Student: The target is a bacterial Rid family detoxifying hydrolase, and the site is a charged surface of helices and neighbouring loops. The binder is a nanobody, with residues numbered sequentially along each chain.

Target: MKKAIEGKDIPQAVGPYSAAIRVKDMLFTSGQLPINPETNELVKGDIKLVAKQIFKNIENILMKEGFSLDDVVKVTVFSASMSYFNDFNEYYATLFKKPFPARSFFEVSKLPKDAQLEAEVIAIKS

Starting nanobody: QVQLQESGGGLVQAGGSLRLSCAASGTGYRIPYAGWYRQAPGKEREFVATIMEKGLTDYADSVKGRFTISRDNAKNTVYLQMNSLKPEDTAVYYCAVRLEGKKTTTVRKVYWGQGTQVTVSS

This is the structural model for those sequences.
């Protein structure tokens, strides 16, 4: 049985999807945009601040089900430009300890709301 | 290093009230996100309530209308007012806070309290 994860402290889903789904010990997030849930505004500009907002949103989701970033096993990053890779990595390196999650990072044609980055995770609780 | 001091737990009769406090030590940081979580014996830790820096709150359905989260930013303290307590509210309650340094974008850390026992007798 799957459980939808919701909350006022997570950017609201604006279509036929859940912010995240939990099944047993597994949690799957939707792609998280760098939207501040208190202001509903998109963070743009400095890639480290953009990434920061994305992973704050992901962590808020994880914590609702008792997960943490330490439970993340896969990260998928959608970028509007490969030029963001080094700045993203600089911030990203502060979030995880070894062993690191598996990761995909690639350029896409366009993201919702003209965002610079979007990311999703899969987490597994041991 | 930041430490969280939880207080206010204890034994209470069903229908009673308790107020939990969580004070974060230290200076030079903001608390953009804080919450209360609970864990009953043999169960997973579950979300109870959260509050963001500007006062946006969220509650688990099981406590909505009975519990109120609030914060005092001047004291770096988060509160949980628990009214109309039921035996199923019996658990260890944990405070969690996210800290951000005022001048750095590279440090983000969630700190957990040691927990405070709440026991609601029937």
């Amino acid at each position: 049985m799957k459980k939808a994860i919701e909350g006022k402290d997570i950017p609201q889903a604006v279509g036929p999807y859940s912010a995240a789904i939990r099944v047993k010990d597994m949690l799957f997030t939707s792609g998280q945009l760098p939207i501040n849930p208190e202001t509903n505004e998109l963070v743009k500009g400095d890639i480290k601040l953009v990434a920061k907002q994305i992973f704050k949103n992901i962590e808020n989701i994880l914590m609702k089900e008792g997960f943490s970033l330490d439970d993340v096993v896969k990260v998928t990053v959608f970028s509007a430009s490969m030029s963001y890779f080094n700045d993203f990595n600089e911030y990203y390196a502060t979030l995880f300890k070894k062993p690191f999650p598996a990761r995909s990072f690639f350029e896409v044609s366009k993201l919702p709301k003209d965002a610079q980055l979007e990311a999703e995770v899969i987490a597994i609780k041991s | 290093q930041v430490q969280l001091q939880e207080s206010g737990g204890g034994l209470v009769q069903a229908g009673g009230s308790l107020r939990l406090s969580c004070a974060a030590s230290g200076t030079g940081y903001r608390i953009p996100y804080a919450g209360w979580y609970r864990q009953a014996p043999g169960k997973e830790r579950e979300f109870v309530a959260t509050i963001m820096e500007k006062g946006l709150t969220d509650y688990a359905d099981s406590v909505k209308g009975r519990f109120t989260i609030s914060r005092d930013n001047a004291k770096n303290t988060v509160y949980l007012q628990m009214n109309s307590l039921k035996p199923e509210d019996t658990a260890v309650y944990y405070c969690a806070v996210r800290l951000e340094g005022k001048k750095t974008t590279t440090v983000r850390k969630v700190y957990w309290g040691q927990g405070t026992q709440v026991t609601v007798s029937s």

Tutor: The structures and the effect of every mutation are computed predictions, not measurements. Each design is compared with the baseline, the best so far.

Student: Binder Lys54, in CDR2, rests against target Glu38 and makes a backbone hydrogen bond to it. Does the K54G variant lose affinity?

Tutor: No, predicted affinity is preserved, and the baseline stays. Glycine keeps the backbone bond, so the side chain seems dispensable.

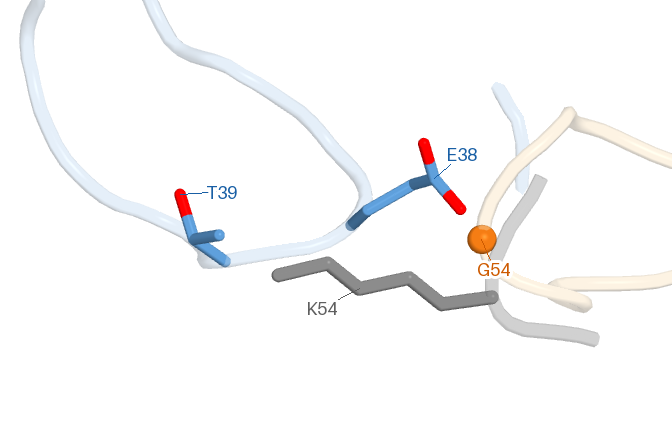
K54G near target Glu38 and Thr39, with the old side chain gray, the new one orange and target residues blue. In every panel, a dashed line is a polar contact in that particular model; only those that persist from model to model count as bonds in the text.

Student: CDR2's Asp58 touches target Gly7 and Lys8, sits near Asp9 and forms a salt bridge with Lys64. Is D58E a stronger binder or a weaker one?

Tutor: A weaker one, as modelled. Glutamate lies against target Gly7 and Asp9 and loses the bridge, suggesting that its extra length misplaces the charge.

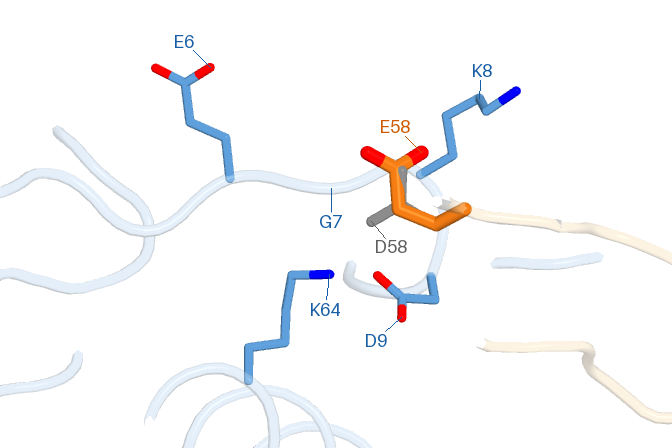
D58E beside target Gly7, Lys8, Asp9 and Lys64.

Student: CDR1's Tyr33 hydrogen-bonds to target Asp9 and touches Asn60 and Met63. Binder Glu53 makes a backbone bond to target Glu38, and binder Thr105 grazes target Leu49. Is Y33K+E53R+T105I likely to make the binder stickier?

Tutor: No, it is predicted to be less sticky. The lysine bonds to target Asp9 and Asn60, and the isoleucine meets Lys48 and Leu49. However, the arginine loses the backbone bond, and binder Thr50 loses its bond to target Asp9. No single mutation can be blamed.

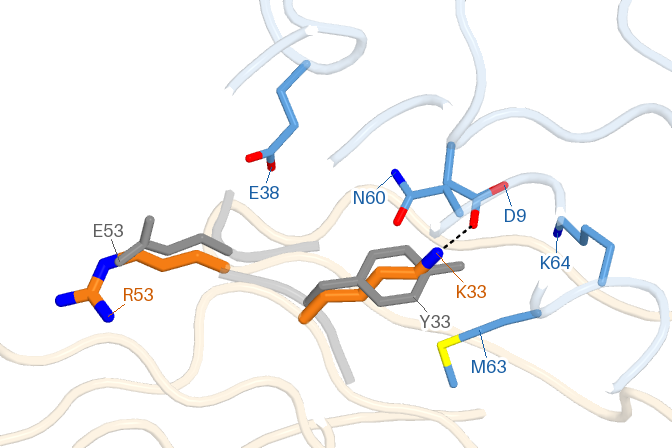
Y33K and E53R with target Asp9, Glu38 and Asn60.

Student: CDR3's Arg108 pairs with target Glu59 on a helix. Does R108D lose affinity?

Tutor: No, it gains predicted affinity and becomes the baseline. Aspartate bridges to target Lys52 instead. With target Lys56 also nearby, an acid probably suits this spot better than a base.

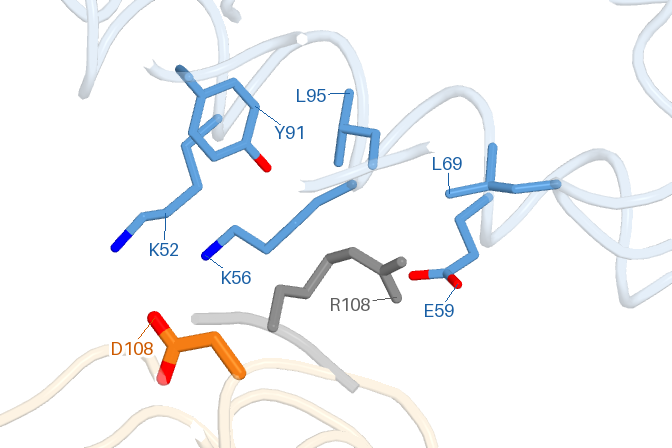
R108D among target Lys52, Lys56 and Glu59.

Student: Neighbouring binder Val107 has no consistent target contact. Which better describes V107A, stronger than the baseline or weaker?

Tutor: Stronger in the prediction, so it is carried forward. Alanine nestles against target Tyr91, Thr94 and Leu95, with a backbone bond to Thr94. The smaller side chain plausibly lets CDR3 settle onto this helix.

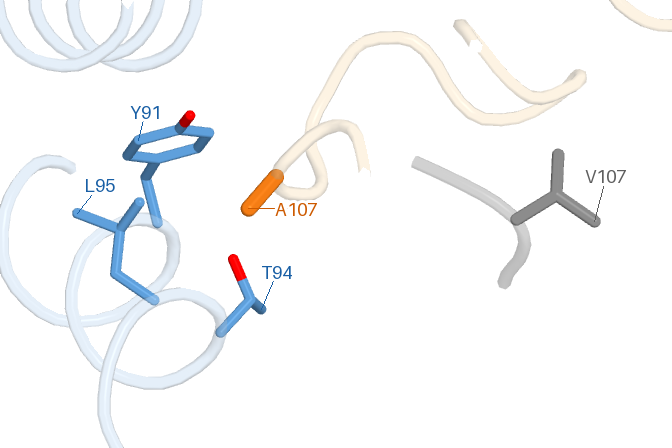
V107A by target Tyr91, Thr94 and Leu95, with the old binder laid onto the new pose.

Student: Besides that alanine's contacts, binder Met52 touches target Asp9, Pro37 and Glu38, while binder Thr106 meets target Lys52 and Thr94. Is M52N+T106V+A107Q likely to be stickier?

Tutor: No, it is expected to be far less sticky. No reliable bound arrangement emerges, so contacts cannot explain why. Putting polar amides at two nonpolar packing positions may contribute.

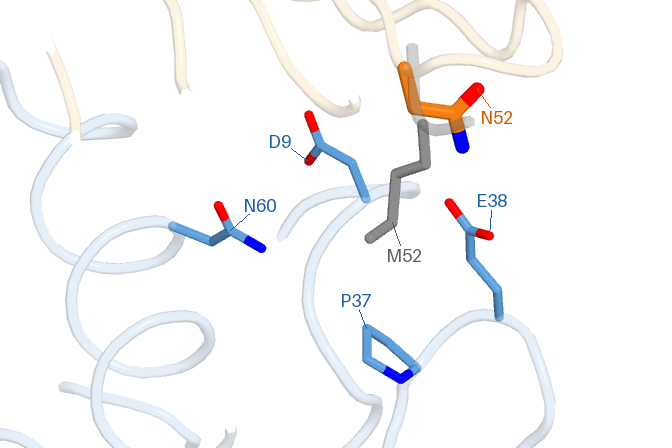
M52N with target Asp9, Pro37, Glu38 and Asn60.

Student: Binder Thr57 and Glu100 only brush target Lys8 and Lys52, respectively, while binder Ala107 sits on its helix patch. Does T57F+E100D+A107P lose affinity?

Tutor: Yes, much predicted affinity is lost. Phenylalanine still makes little contact, and aspartate bridges to target Lys52 and Lys56. Proline touches only target Thr94, without the backbone bond. Its rigid ring and missing amide hydrogen make it a suspect, though it is not tested alone.

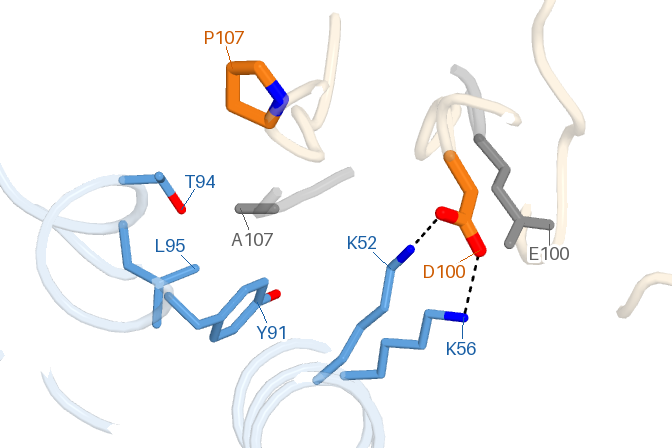
A107P and E100D with target Lys52, Lys56, Tyr91, Thr94 and Leu95.

Student: Binder Tyr33 and Met52 both touch target Asp9, and binder Asp58 pairs with target Lys64. Is Y33W+M52F+D58E stronger or weaker?

Tutor: Weaker, by prediction. Phenylalanine keeps methionine's partners, but tryptophan trades target Asp9 and Asn60 for Met63, and the Lys64 bridge disappears again. D58E is unfavorable alone, so the aromatic mutations' share is unclear.

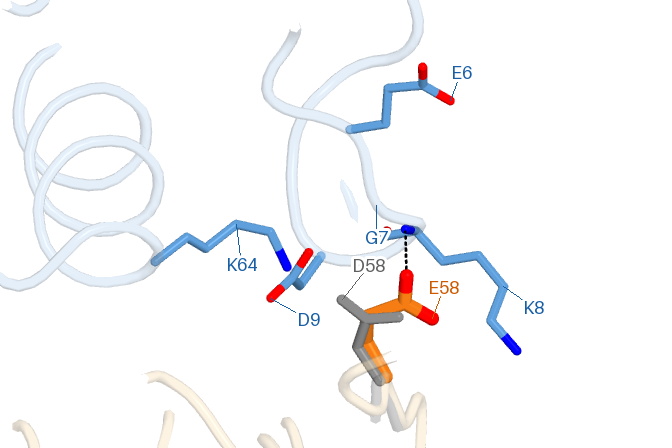
D58E in this combination, near target Gly7, Lys8, Asp9 and Lys64.

Student: Binder Lys54 still lies against target Glu38. On the present baseline, is K54G likely to make the binder stickier?

Tutor: No, predicted binding is about unchanged, and the baseline stays. Glycine again keeps its backbone bond, although binder Glu53 loses its own.

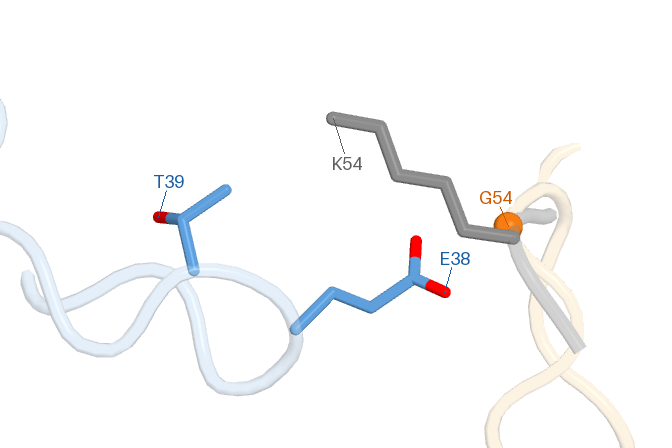
K54G beside target Glu38 and Thr39.

Student: Binder Leu56 touches target Lys8 and Glu38, while binder Tyr33 and Met52 meet target Asp9. Does Y33R+M52L+L56F lose affinity?

Tutor: Yes, the computed loss is large. Arginine forms a salt bridge with target Asp9, but the new leucine misses target Pro37 and phenylalanine misses Lys8. Poorer packing on these loops may outweigh the added charge pair.

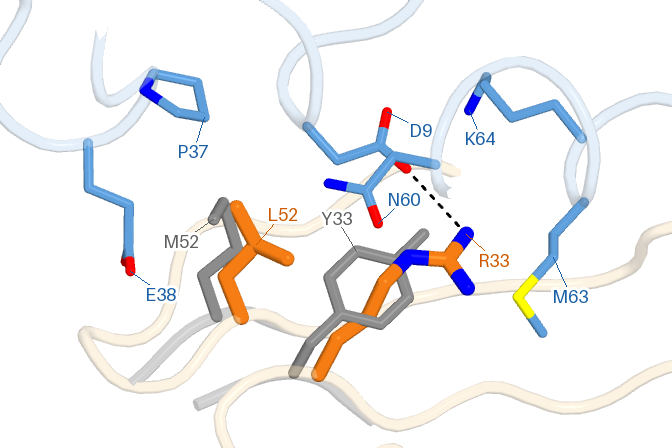
Y33R and M52L with target Asp9, Pro37, Glu38 and Asn60.

Student: In CDR2, Gly55 makes a backbone bond to target Glu38, Thr57 skims target Lys8, and Asp58 bridges to target Lys64. Is G55R+T57V+D58A stronger or weaker?

Tutor: It is modelled as weaker. Arginine and valine hardly reach the target, and alanine touches only target Asp9. Losing the backbone bond, the bridge or both could explain it.

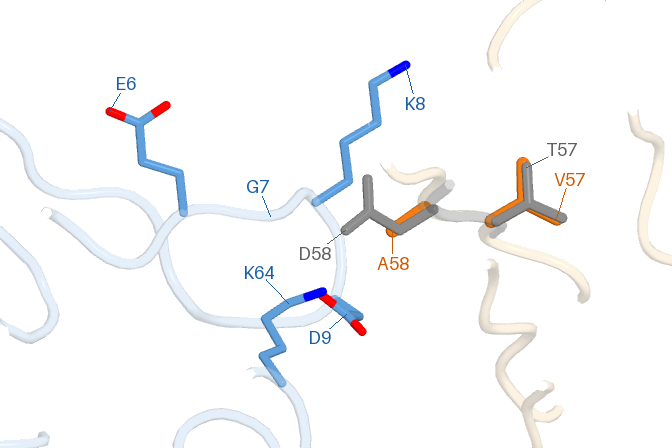
D58A and T57V near target Lys8, Asp9 and Lys64.

Student: Binder Lys54, Asp108 and Val110 contact target Glu38, Lys52 and Met63, respectively. Is K54R+D108E+V110R likely to be stickier?

Tutor: Yes, it is predicted to be stickier and becomes the baseline. Binder Arg54 keeps the lysine's contacts, Glu108 lies along target Lys52 and bridges to target Lys56, and Arg110 pairs with target Glu59. Matching both kinds of charge on the helix probably helps, though the credit cannot be divided.

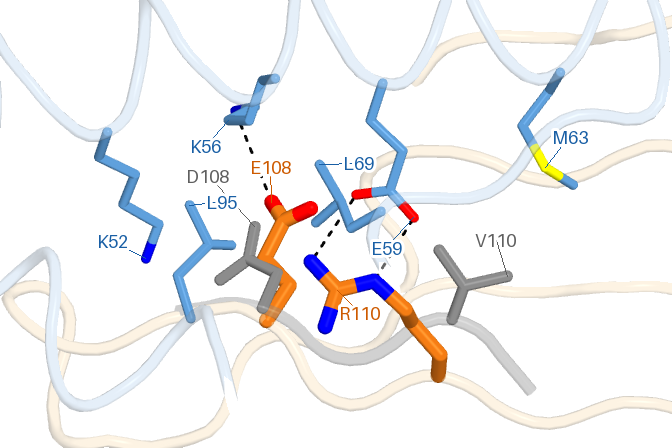
V110R and D108E with target Lys52, Lys56, Glu59 and Met63.

Student: Binder Glu53 has a backbone bond to target Glu38. Does E53W lose affinity?

Tutor: Yes, predicted affinity falls sharply, leaving no trustworthy pose to interpret. That bond alone seems an unlikely cause, since the second K54G design loses it harmlessly. Tryptophan's bulk may disturb CDR2.

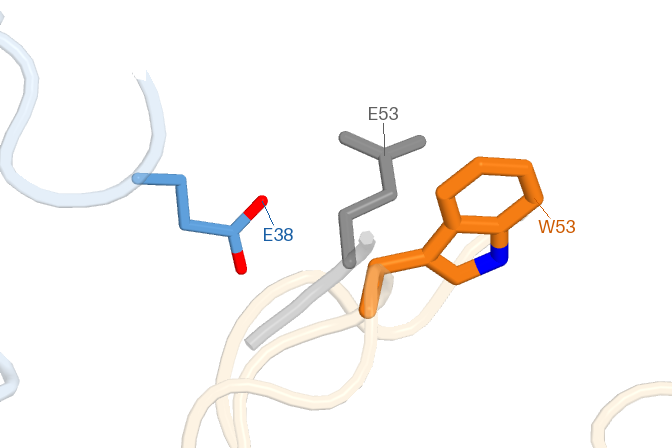
E53W beside target Glu38.

Student: Binder Tyr33 hydrogen-bonds to target Asp9 and leans on Asn60. Is Y33E stronger or weaker?

Tutor: Far weaker in the prediction, with the binder's placement uncertain. Presumably it is costly to remove the ring and put an acid next to target Asp9.

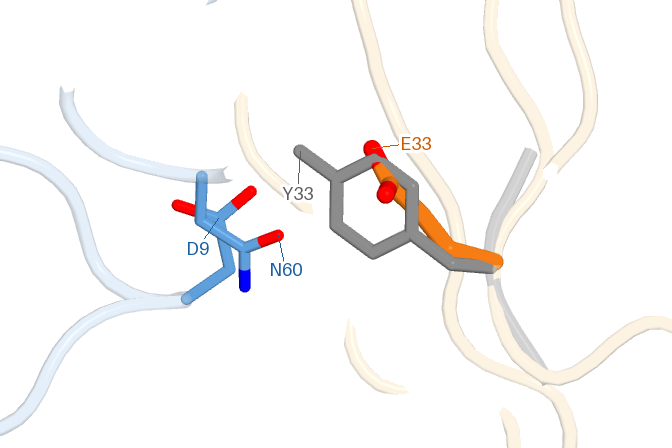
Y33E near target Asp9 and Asn60, with the variant laid onto the earlier design's pose.

Student: CDR3's Arg98 bridges to target Glu59 and hydrogen-bonds to Asn60. Is R98K likely to be stickier?

Tutor: No, it is expected to be less sticky. Lysine keeps both interactions, so the contacts offer no clear explanation. Arginine's broad, flat end may make them with better geometry.

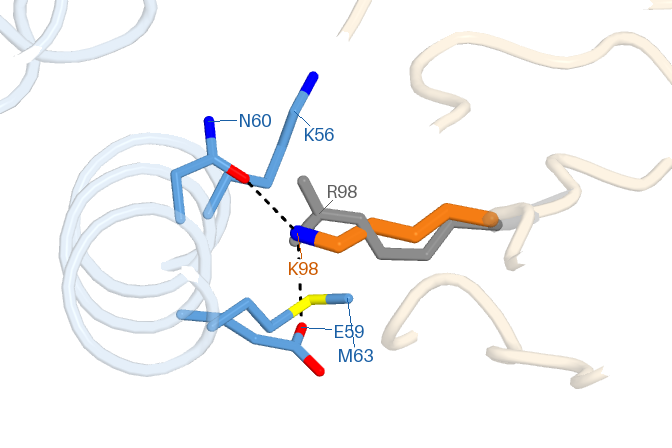
R98K among target Lys56, Glu59, Asn60 and Met63.

Student: Which design is best overall?

Tutor: The one carrying K54R+V107A+R108E+V110R relative to the start, over which it is predicted to bind far better.

Final nanobody: QVQLQESGGGLVQAGGSLRLSCAASGTGYRIPYAGWYRQAPGKEREFVATIMERGLTDYADSVKGRFTISRDNAKNTVYLQMNSLKPEDTAVYYCAVRLEGKKTTTAEKRYWGQGTQVTVSS

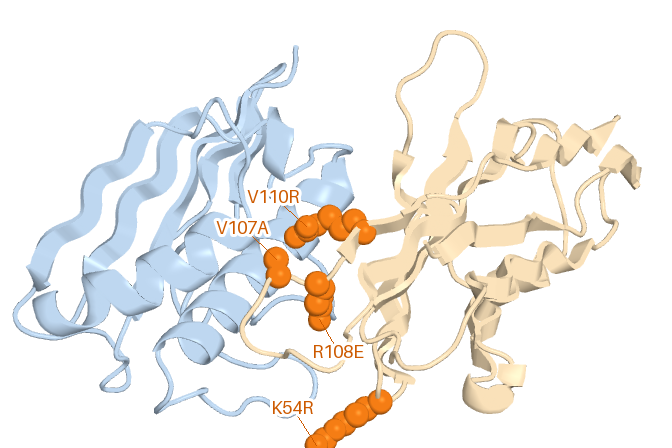
The final complex, with the target pale blue, the binder pale orange and side chains that differ from the start as orange spheres.

Student: What does this target want from a binder?

Tutor: In CDR3, the predictions favor a small alanine at 107 against target Tyr91, Thr94 and Leu95, an acid at 108 facing target Lys52 and Lys56, and arginine at 98 for target Glu59 and Asn60. Arginine at 110 also fits, though it is supported only in combination.

Elsewhere they favor keeping binder Tyr33 beside target Asp9, the short Asp58 paired with target Lys64, and CDR2's packing and backbone bonds around target Glu38. Binder position 54 is tolerant. They argue against glutamate at binder 33 or 58, tryptophan at 53, lysine at 98 and, less certainly, proline or glutamine at 107.